# Reading a nanobody interface on an FeS cluster biogenesis protein

The target is a protein from Bacillaceae that contains an FeS cluster biogenesis domain, and the sequence here may cover only that domain. The binding site spans several strands, neighbouring loops and a bit of helix. The binder is a 124-residue nanobody.

Target sequence: MKLEISQEAAQWYKEELELQANQSLRLFVRYGGVGGLQPGFSLAVKPEQPKEPLTQTSKEEITFYIEEEDSWYFDGHDLTVKYDASLDEPSFDYNETA

Starting nanobody: QVKLEESGGGLVQAGGSLRLSCAASERSLSTFPYAWFRQAPGAEREFVAVIAPSGEETYYADSVKGRFTISRDNAKVTVYLQMNNLKREDTAVYFCAVIEEAEDGGVIYTRIYWGQGTQVTVSS

Computed backbone of the complex, before any changes:
């Protein structure tokens, strides 16, 4: 499972959440929301230090990561976090791992 | 401390049915969503079904839709999984989970607690 994030999306999170250099942002699974990969669930974000990261990437001096306990959610998909200019917010693209 | 106890697993022929139960340790746990997951040998744990606290909203993985039914009894703090038309592909350890959520200062905190699992084996 791969995690990618565009520079624009990373900058949006850094500014919106007022993140400092070398902070970590967890993408985590919650019940509820819309547009999620598994029915009834969606992704959310929070500042948090990694414990057992499944995958991570760094952009804008921020570490973005997913914990191993959330691996079930991705079910053979990779995640690309992009920036949606029309909504001025990040978006999550799920793509089957080749 | 959160504890979940699954029961009802066993050996069943393909096409048969089983009903799993999951009893929660505390009354306060009746306010959260519950889910069933499963893990086959050599595979990752996968989502099966989830039920809202009210019992009125349910969601299913595509592989079990129409065959499995999740339900809950909040008076007993117990969640069920009725499994019909079982297939060999349904063979797995089934885990009950409670999805504890809280919000503090606009931040959502989520934690999933797992039961010990119960074995379901579907024979041809």
């Amino acid at each position: 499972m791969k995690l990618e994030i565009s520079q624009e999306a990373a900058q949006w999170y850094k500014e919106e959440l007022e993140l400092q250099a070398n902070q970590s942002l967890r993408l985590f699974v919650r019940y509820g929301g819309v547009g999620g990969l598994q029915p009834g669930f969606s992704l959310a974000v929070k500042p948090e230090q990694p414990k057992e990261p499944l995958t991570q990437t760094s952009k804008e001096e921020i570490t973005f990561y997913i914990e191993e306990e959330d691996s079930w959610y991705f079910d053979g998909h990779d995640l690309t976090v992009k920036y949606d200019a029309s909504l001025d917010e990040p978006s999550f693209d799920y793509n089957e791992t080749a | 401390q959160v504890k979940l106890e699954e029961s009802g697993g066993g050996l069943v022929q393909a096409g048969g049915s089983l009903r799993l139960s999951c009893a929660a340790s505390e009354r306060s746990l009746s306010t959260f969503p519950y889910a069933w997951f499963r893990q086959a040998p050599g595979a990752e744990r996968e989502f099966v079904a989830v039920i809202a606290p009210s019992g009125e909203e349910t969601y299913y993985a595509d592989s079990v839709k129409g065959r499995f039914t999740i339900s809950r009894d909040n008076a007993k703090v117990t969640v069920y999984l009725q499994m019909n038309n079982l297939k060999r592909e349904d063979t797995a350890v089934y885990f009950c989970a409670v999805i504890e959520e809280a919000e503090d200062g606009g931040v959502i905190y989520t934690r999933i607690y797992w039961g010990q699992g119960t074995q379901v084996t579907v024979s041809s």

Positions are counted straight along each chain, with no antibody numbering scheme. All structures and binding effects described here are computed, and none has been measured.

On the target, the strands supply F28, R30, Y31 and F41, a loop supplies Q38, P39 and G40, and the helix supplies S71 and W72. The starting nanobody lays framework residues F37 and F47 against W72, reaches Y31 with all three CDRs, and meets F28 and R30 with CDR3.

Each variant is compared with the baseline, meaning the best design so far. A variant that improves on it becomes the new baseline, and the other variants are set aside.

## The target's P39 loop and R30

The first edit is Y to I at position 59, in CDR2, and the predicted outcome for binding is a loss. The binder's Y59 rests on the target's P39 and G40, while isoleucine reaches only P39. The binder's F47 also loses touch with P39. Glycine leaves its backbone exposed, and a flat ring probably covers that surface better than a branched chain.

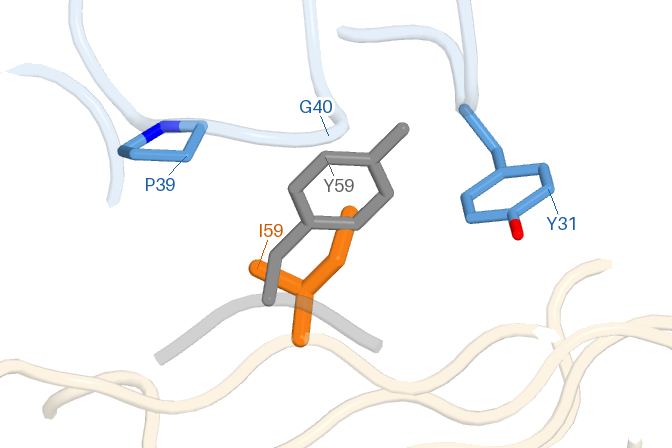
Y to I at position 59 beside the target's Y31, P39 and G40, with the old side chain in gray, the new one in orange and target residues in blue. These views use one predicted model apiece and draw its polar contacts as dashes; only those that persist from model to model count as bonds in the text.

With I to R at position 108, in CDR3, modelled binding holds steady. Isoleucine packs against the target's R30, and arginine puts a second positive charge near it. The binder's T110 also picks up contact with R30, which may offset some repulsion. The baseline keeps I108.

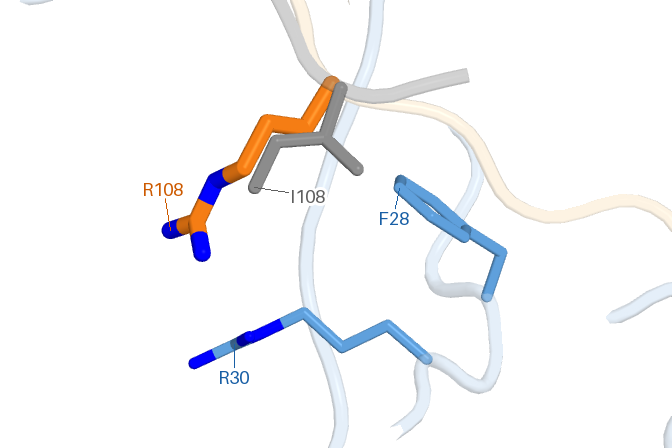
I to R at position 108, with the target's F28 and R30.

## CDR1 and CDR2 around Y31 and the loop

Computed against the baseline, A to F at position 52 is strongly negative for binding. This CDR2 alanine only grazes the target's Y31, and with phenylalanine there is no reliable bound structure to inspect. A light contact need not mean spare room, and the ring may simply not fit.

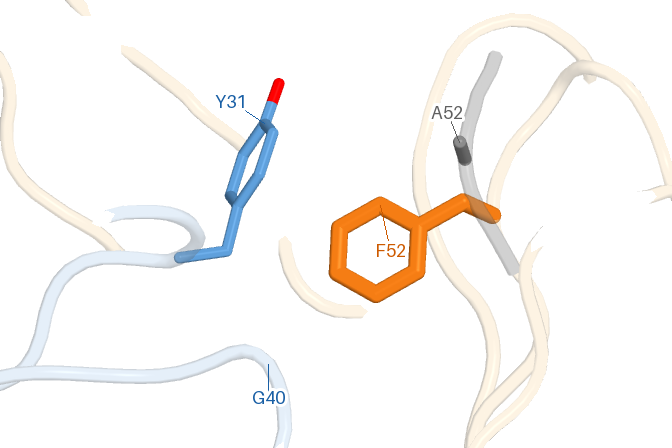
A to F at position 52, with the target's Y31 and G40.

After I to E at position 51, predicted binding is reduced. Both side chains make only marginal contact with the target's Y31, so the contacts don't explain the drop. This position usually points into a nanobody's core, where a charge could unsettle CDR2.

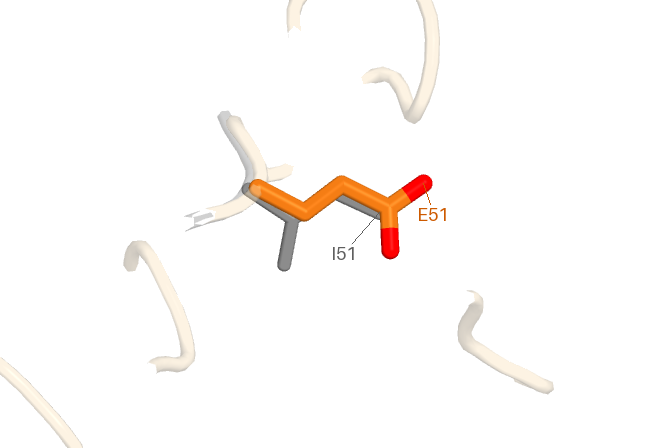
I to E at position 51, with no target residue near enough to draw.

The variant combining I to L at position 51 and Y to L at position 59 is expected to bind far more weakly than the baseline. The original residues brush the target's Y31 and cover its P39 and G40, respectively, but the variant finds no convincing placement. Losing the ring at 59 may contribute, although the two edits can't be separated.

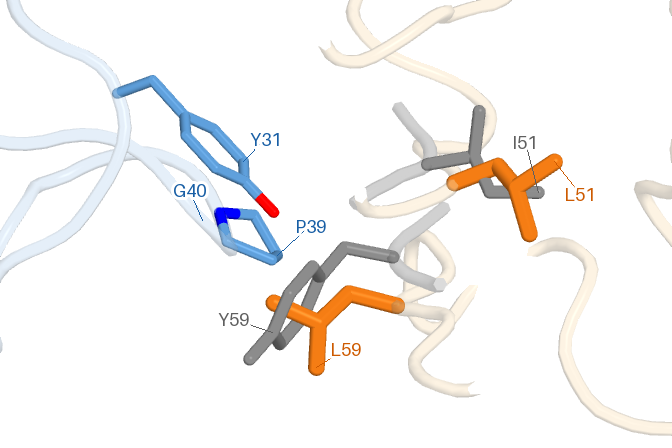
I to L at position 51 and Y to L at position 59, with the target's Y31, P39 and G40.

For P to M at position 33, in CDR1, the predicted outcome is a large loss. The binder's proline sits against the target's Y31, and the methionine variant yields no dependable complex. Proline is compact, restrains the backbone and stacks well on aromatic rings, and any of these traits could matter here.

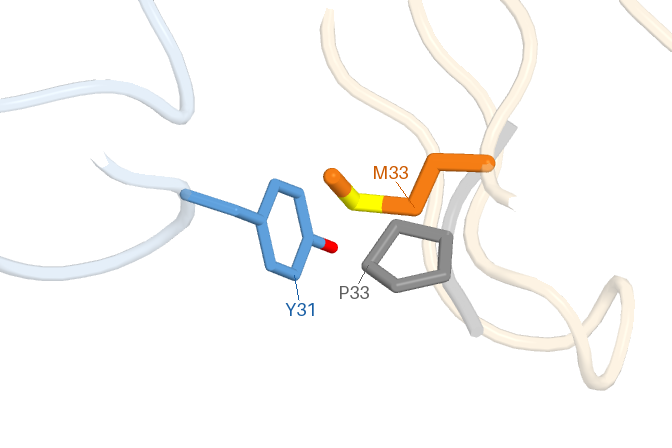
P to M at position 33, with the target's Y31.

With Y to V at position 59, modelled binding worsens. Like isoleucine, valine keeps the target's P39 but misses G40, and the binder's F47 again slips off P39. A new contact between the binder's I99 and the target's Y31 evidently does not compensate. The repeated pattern suggests that this loop needs a broad side chain.

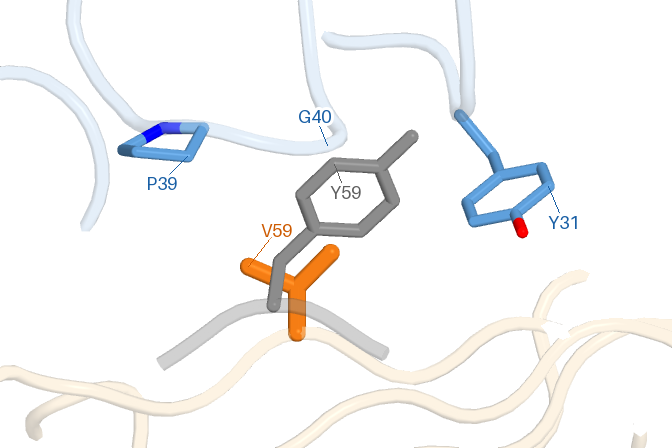
Y to V at position 59, with the target's Y31, P39 and G40.

## CDR3 and the surface around F41 and W72

Computed against the baseline, I to F at position 112 is positive for binding. Isoleucine hardly reaches the target's W72, whereas phenylalanine packs against both W72 and F41. The ring likely completes an aromatic cluster with those two residues, which the binder's F47 already contacts. F112 is carried forward in the new baseline.

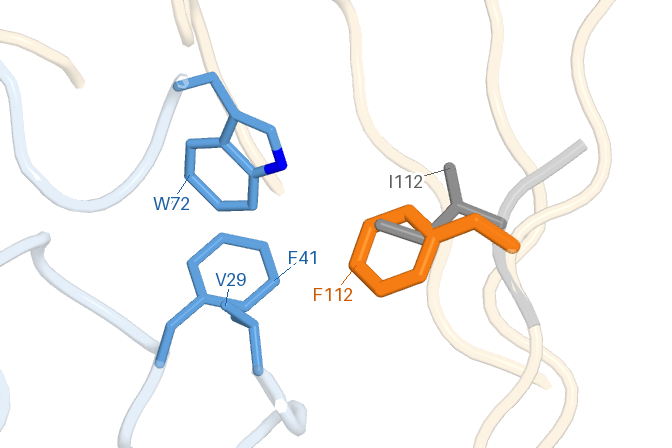
I to F at position 112, with the target's V29, F41 and W72.

After D to E at position 104, predicted binding is essentially unchanged. Neither CDR3 residue makes a lasting contact with the target, so the longer side chain with the same charge appears to have nothing to gain. D104 stays.

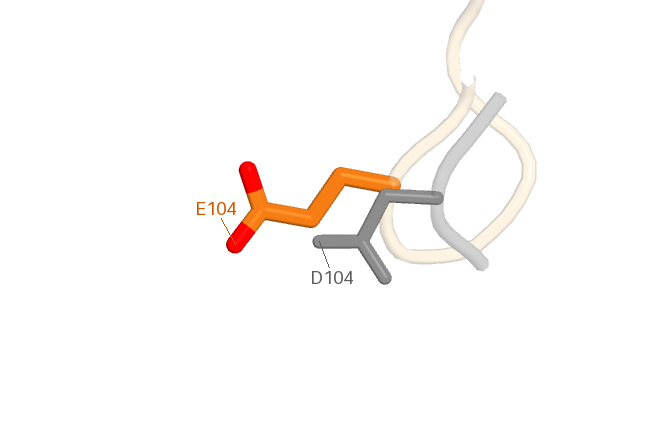
D to E at position 104, with no target residue near enough to draw.

The variant with E to D at position 101 and F to Y at position 112 is predicted to be a much weaker binder. The binder's E101 packs on the target's Y31 and hydrogen bonds to its backbone, while the shorter aspartate scarcely touches it. Y112 keeps the target's W72 and bonds to the backbone of V29, but gives up F41. The binder's E44 also gains a hydrogen bond to the target's S71. The new bonds apparently fail to repay what is lost, and this pair alone can't show which edit costs more.

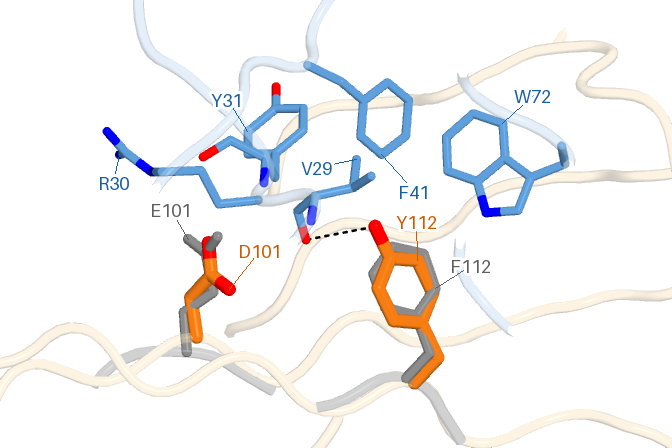
E to D at position 101 and F to Y at position 112, with the target's V29, R30, Y31, F41 and W72.

For F to V at position 112, the computed outcome is a heavy loss of binding. Phenylalanine bridges the target's F41 and W72, but valine holds no steady contact with the target. It is hydrophobic too, so the likely problem is its short reach.

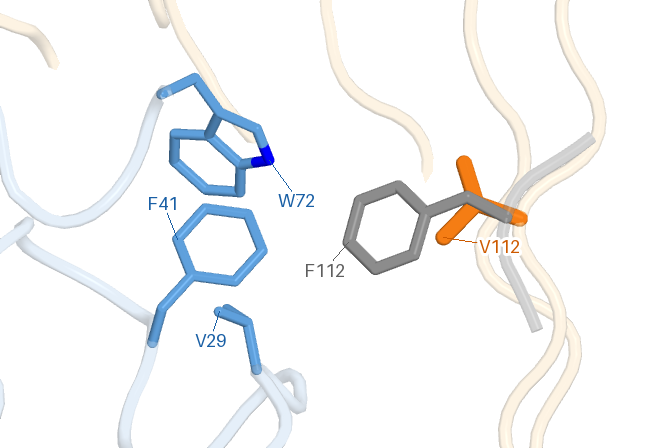
F to V at position 112, with the target's V29, F41 and W72.

## Position 33 and its partner Y31

With P to E at position 33 and Y to I at position 59, modelled binding worsens sharply. The baseline uses these positions to cover the target's Y31, P39 and G40, and the variant has no trustworthy bound arrangement. Isoleucine at 59 was already unfavorable in the starting design. The steeper drop here hints that glutamate adds harm, though it is not tested alone.

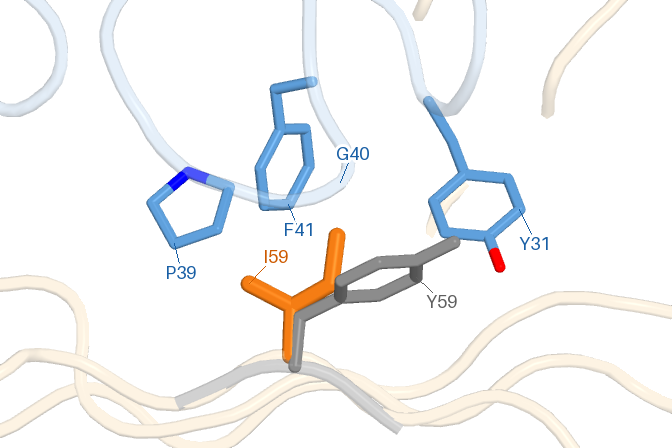
Y to I at position 59, with the variant laid onto the earlier design's pose beside the target's Y31, P39, G40 and F41.

Computed against the baseline, P to Y at position 33 together with I to M at position 108 is strongly negative for binding. The old residues lie on the target's Y31 and R30, respectively, and the new pair gives no credible complex. Neither edit is isolated, but methionine, glutamate and tyrosine at 33 have now all appeared in variants that lose a reliable pose. That points toward a need for proline's shape or rigidity.

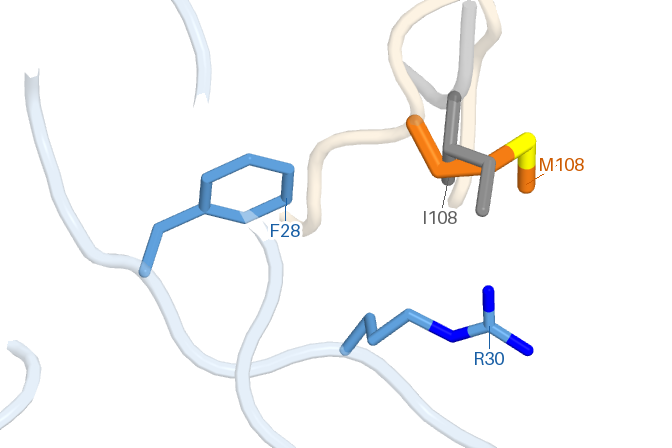
I to M at position 108, with the target's F28 and R30.

## CDR3 from W72 to the F28 strand

After F to Y at position 112, this time alone, predicted binding is greatly reduced. Tyrosine still meets the target's W72 but no longer packs on F41. Its hydroxyl probably sits poorly in this hydrophobic spot and displaces the ring. This edit could therefore account for the earlier paired loss, leaving the effect of aspartate at 101 unknown.

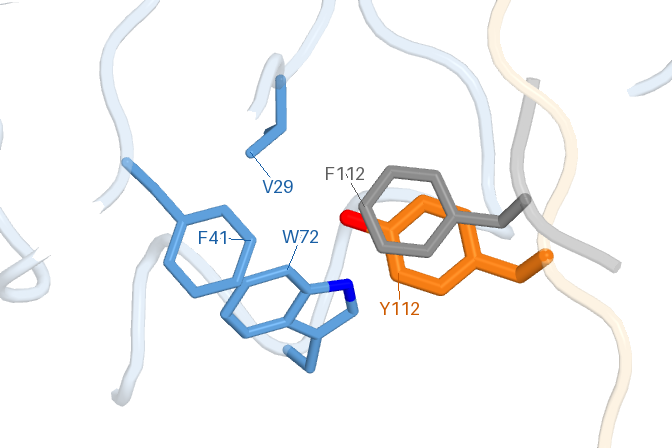
F to Y at position 112, with the target's V29, F41 and W72.

The variant with I to R at position 108 and T to S at position 110 is a stronger predicted binder than the baseline. Threonine packs on the target's F28, while serine moves against R30 and hydrogen bonds to the backbone of Y31. The binder's Y109 now covers F28, and its E101 loses its own bond to the Y31 backbone. Arginine replaces isoleucine's packing on the target's R30 with a nearby like charge, as before.

Since arginine alone was neutral on an earlier baseline, the smaller serine may be what lets CDR3 settle differently. Serine is never tested alone, however, so the gain belongs to the pair. Both edits are carried forward.

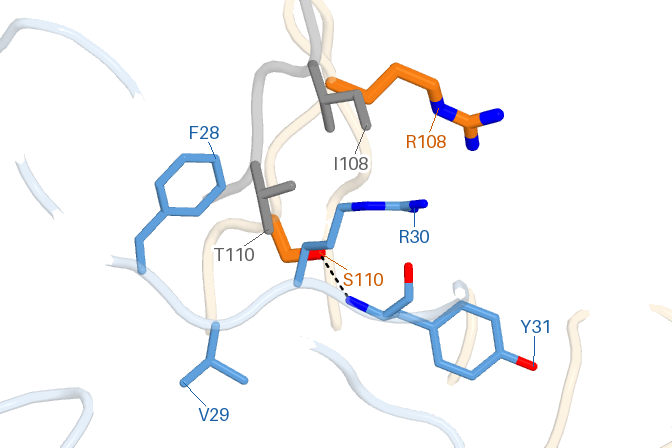
I to R at position 108 and T to S at position 110, with the target's F28, V29, R30 and Y31.

For Y to F at position 109, the predicted binding outcome is a wash. Either ring packs against the target's F28, so the hydroxyl seems to matter little here, in contrast to position 112. The baseline keeps Y109.

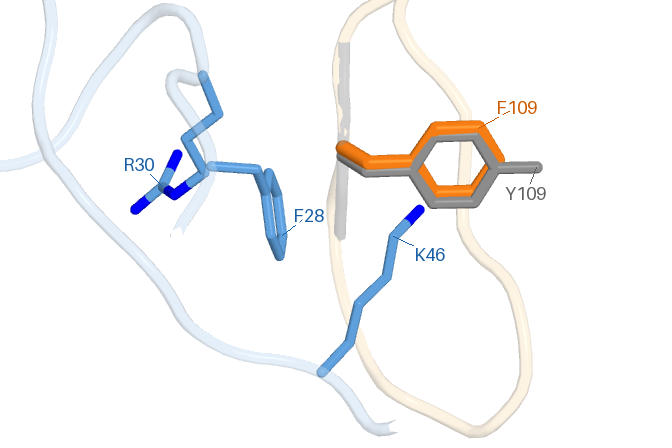
Y to F at position 109, with the target's F28, R30 and K46.

## The P39 loop and the CDR3 contacts

With Y to W at position 59, modelled binding holds. Tryptophan keeps the target's P39 and G40 and extends to Y31, which the binder's E101 now packs against too. This fits the idea that the loop wants an aromatic face, though the extra contacts bring no clear benefit. Y59 stays.

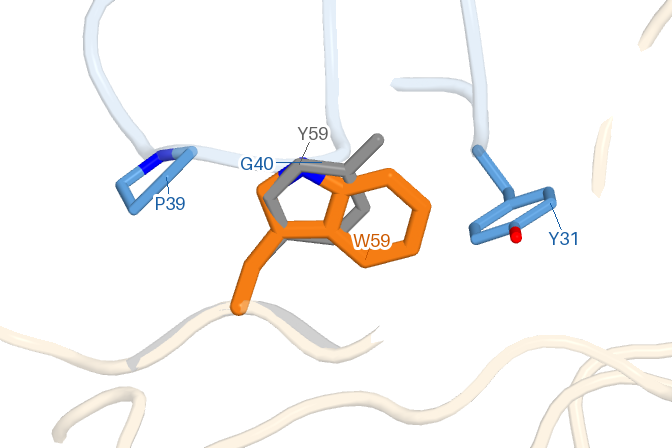
Y to W at position 59, with the target's Y31, P39 and G40.

Computed against the baseline, Y to V at position 109 is positive for binding. Valine still packs on the target's F28, and the differences appear nearby. The binder's R108 gains a backbone hydrogen bond to the target's R30. The binder's D104 forms a salt bridge with the target's K46, though it also approaches the like-charged E48. Valine is small and favors an extended backbone, so it may let CDR3 lie closer to the target's strand than either ring does. V109 joins the baseline.

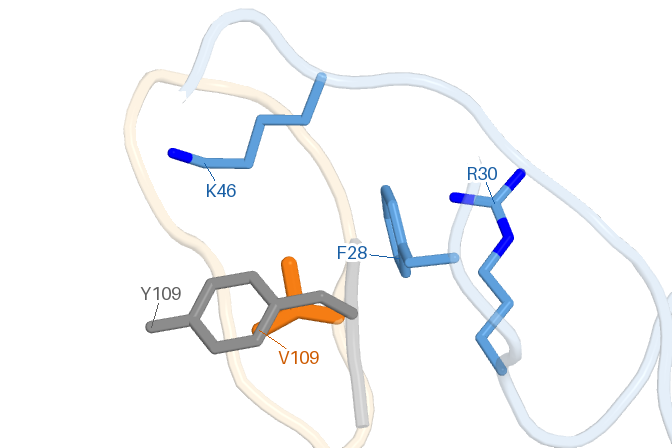
Y to V at position 109, with the target's F28, R30 and K46.

After F to E at position 112, predicted binding falls steeply. Glutamate keeps no stable target contact in place of the packing on F41 and W72, and the nanobody shifts. The binder's E44 loses its bond to the target's S71, and R108 loses its backbone bond to R30. The binder's V107 slides from the target's F28 to Y31, and its E46 ends up near the target's similarly charged D75. A charge seems unsuited to this aromatic patch, and the wider disruption suggests that F112 helps anchor the whole pose.

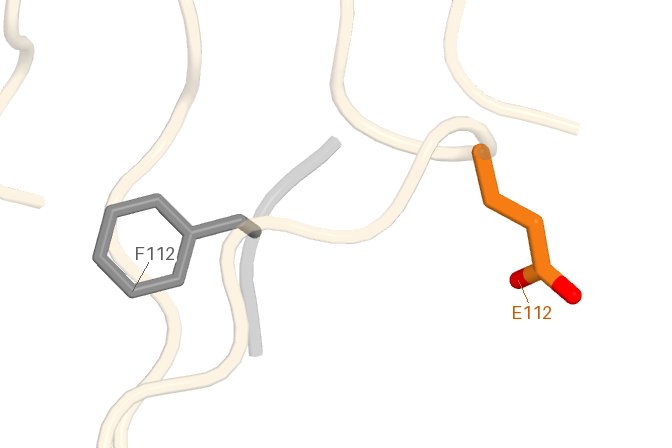
F to E at position 112, with the old binder laid onto the new pose and no target residue near enough to draw.

## What this target wants

The best design carries four CDR3 edits: I to R at position 108, Y to V at position 109, T to S at position 110 and I to F at position 112. It is predicted to bind far better than the starting nanobody, with a confidently modelled interface.

Final nanobody: QVKLEESGGGLVQAGGSLRLSCAASERSLSTFPYAWFRQAPGAEREFVAVIAPSGEETYYADSVKGRFTISRDNAKVTVYLQMNNLKREDTAVYFCAVIEEAEDGGVRVSRFYWGQGTQVTVSS

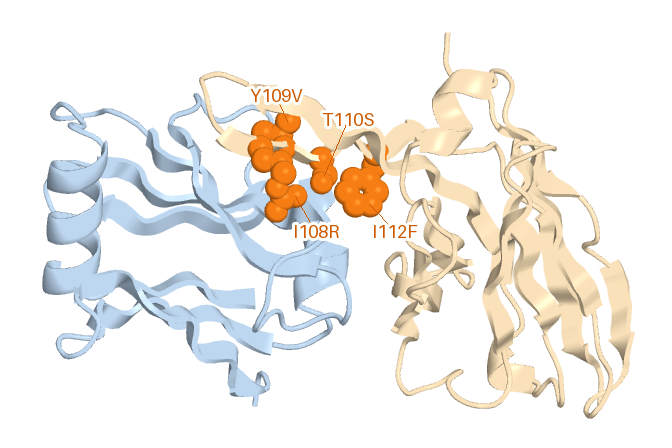
The whole final complex, with the target in pale blue, the binder in pale orange and the side chains that differ from the start as orange spheres.

The predictions favor hydrophobic cover for the target's F41 and W72. The binder's F37, F47, V50 and I99 supply much of it and are never varied, while position 112 does best with phenylalanine. Isoleucine and valine seem too short there, and tyrosine and glutamate too polar.

Around the target's Y31, P39 and G40, they favor proline at binder position 33, a small residue at 52, isoleucine at 51 and an aromatic ring at 59, either tyrosine or tryptophan.

Along the target's strand from F28 to Y31, they favor compact side chains and backbone hydrogen bonds, with V109 on F28 and S110, paired with R108, beside R30 and Y31. At the edges, the binder's D104 meets the target's K46 and its E44 meets S71, though neither contact's value is isolated.

The changes to avoid, on these predictions, are replacing proline at 33, putting a charge at 51, adding bulk at 52, using a small branched side chain at 59 and giving up phenylalanine at 112.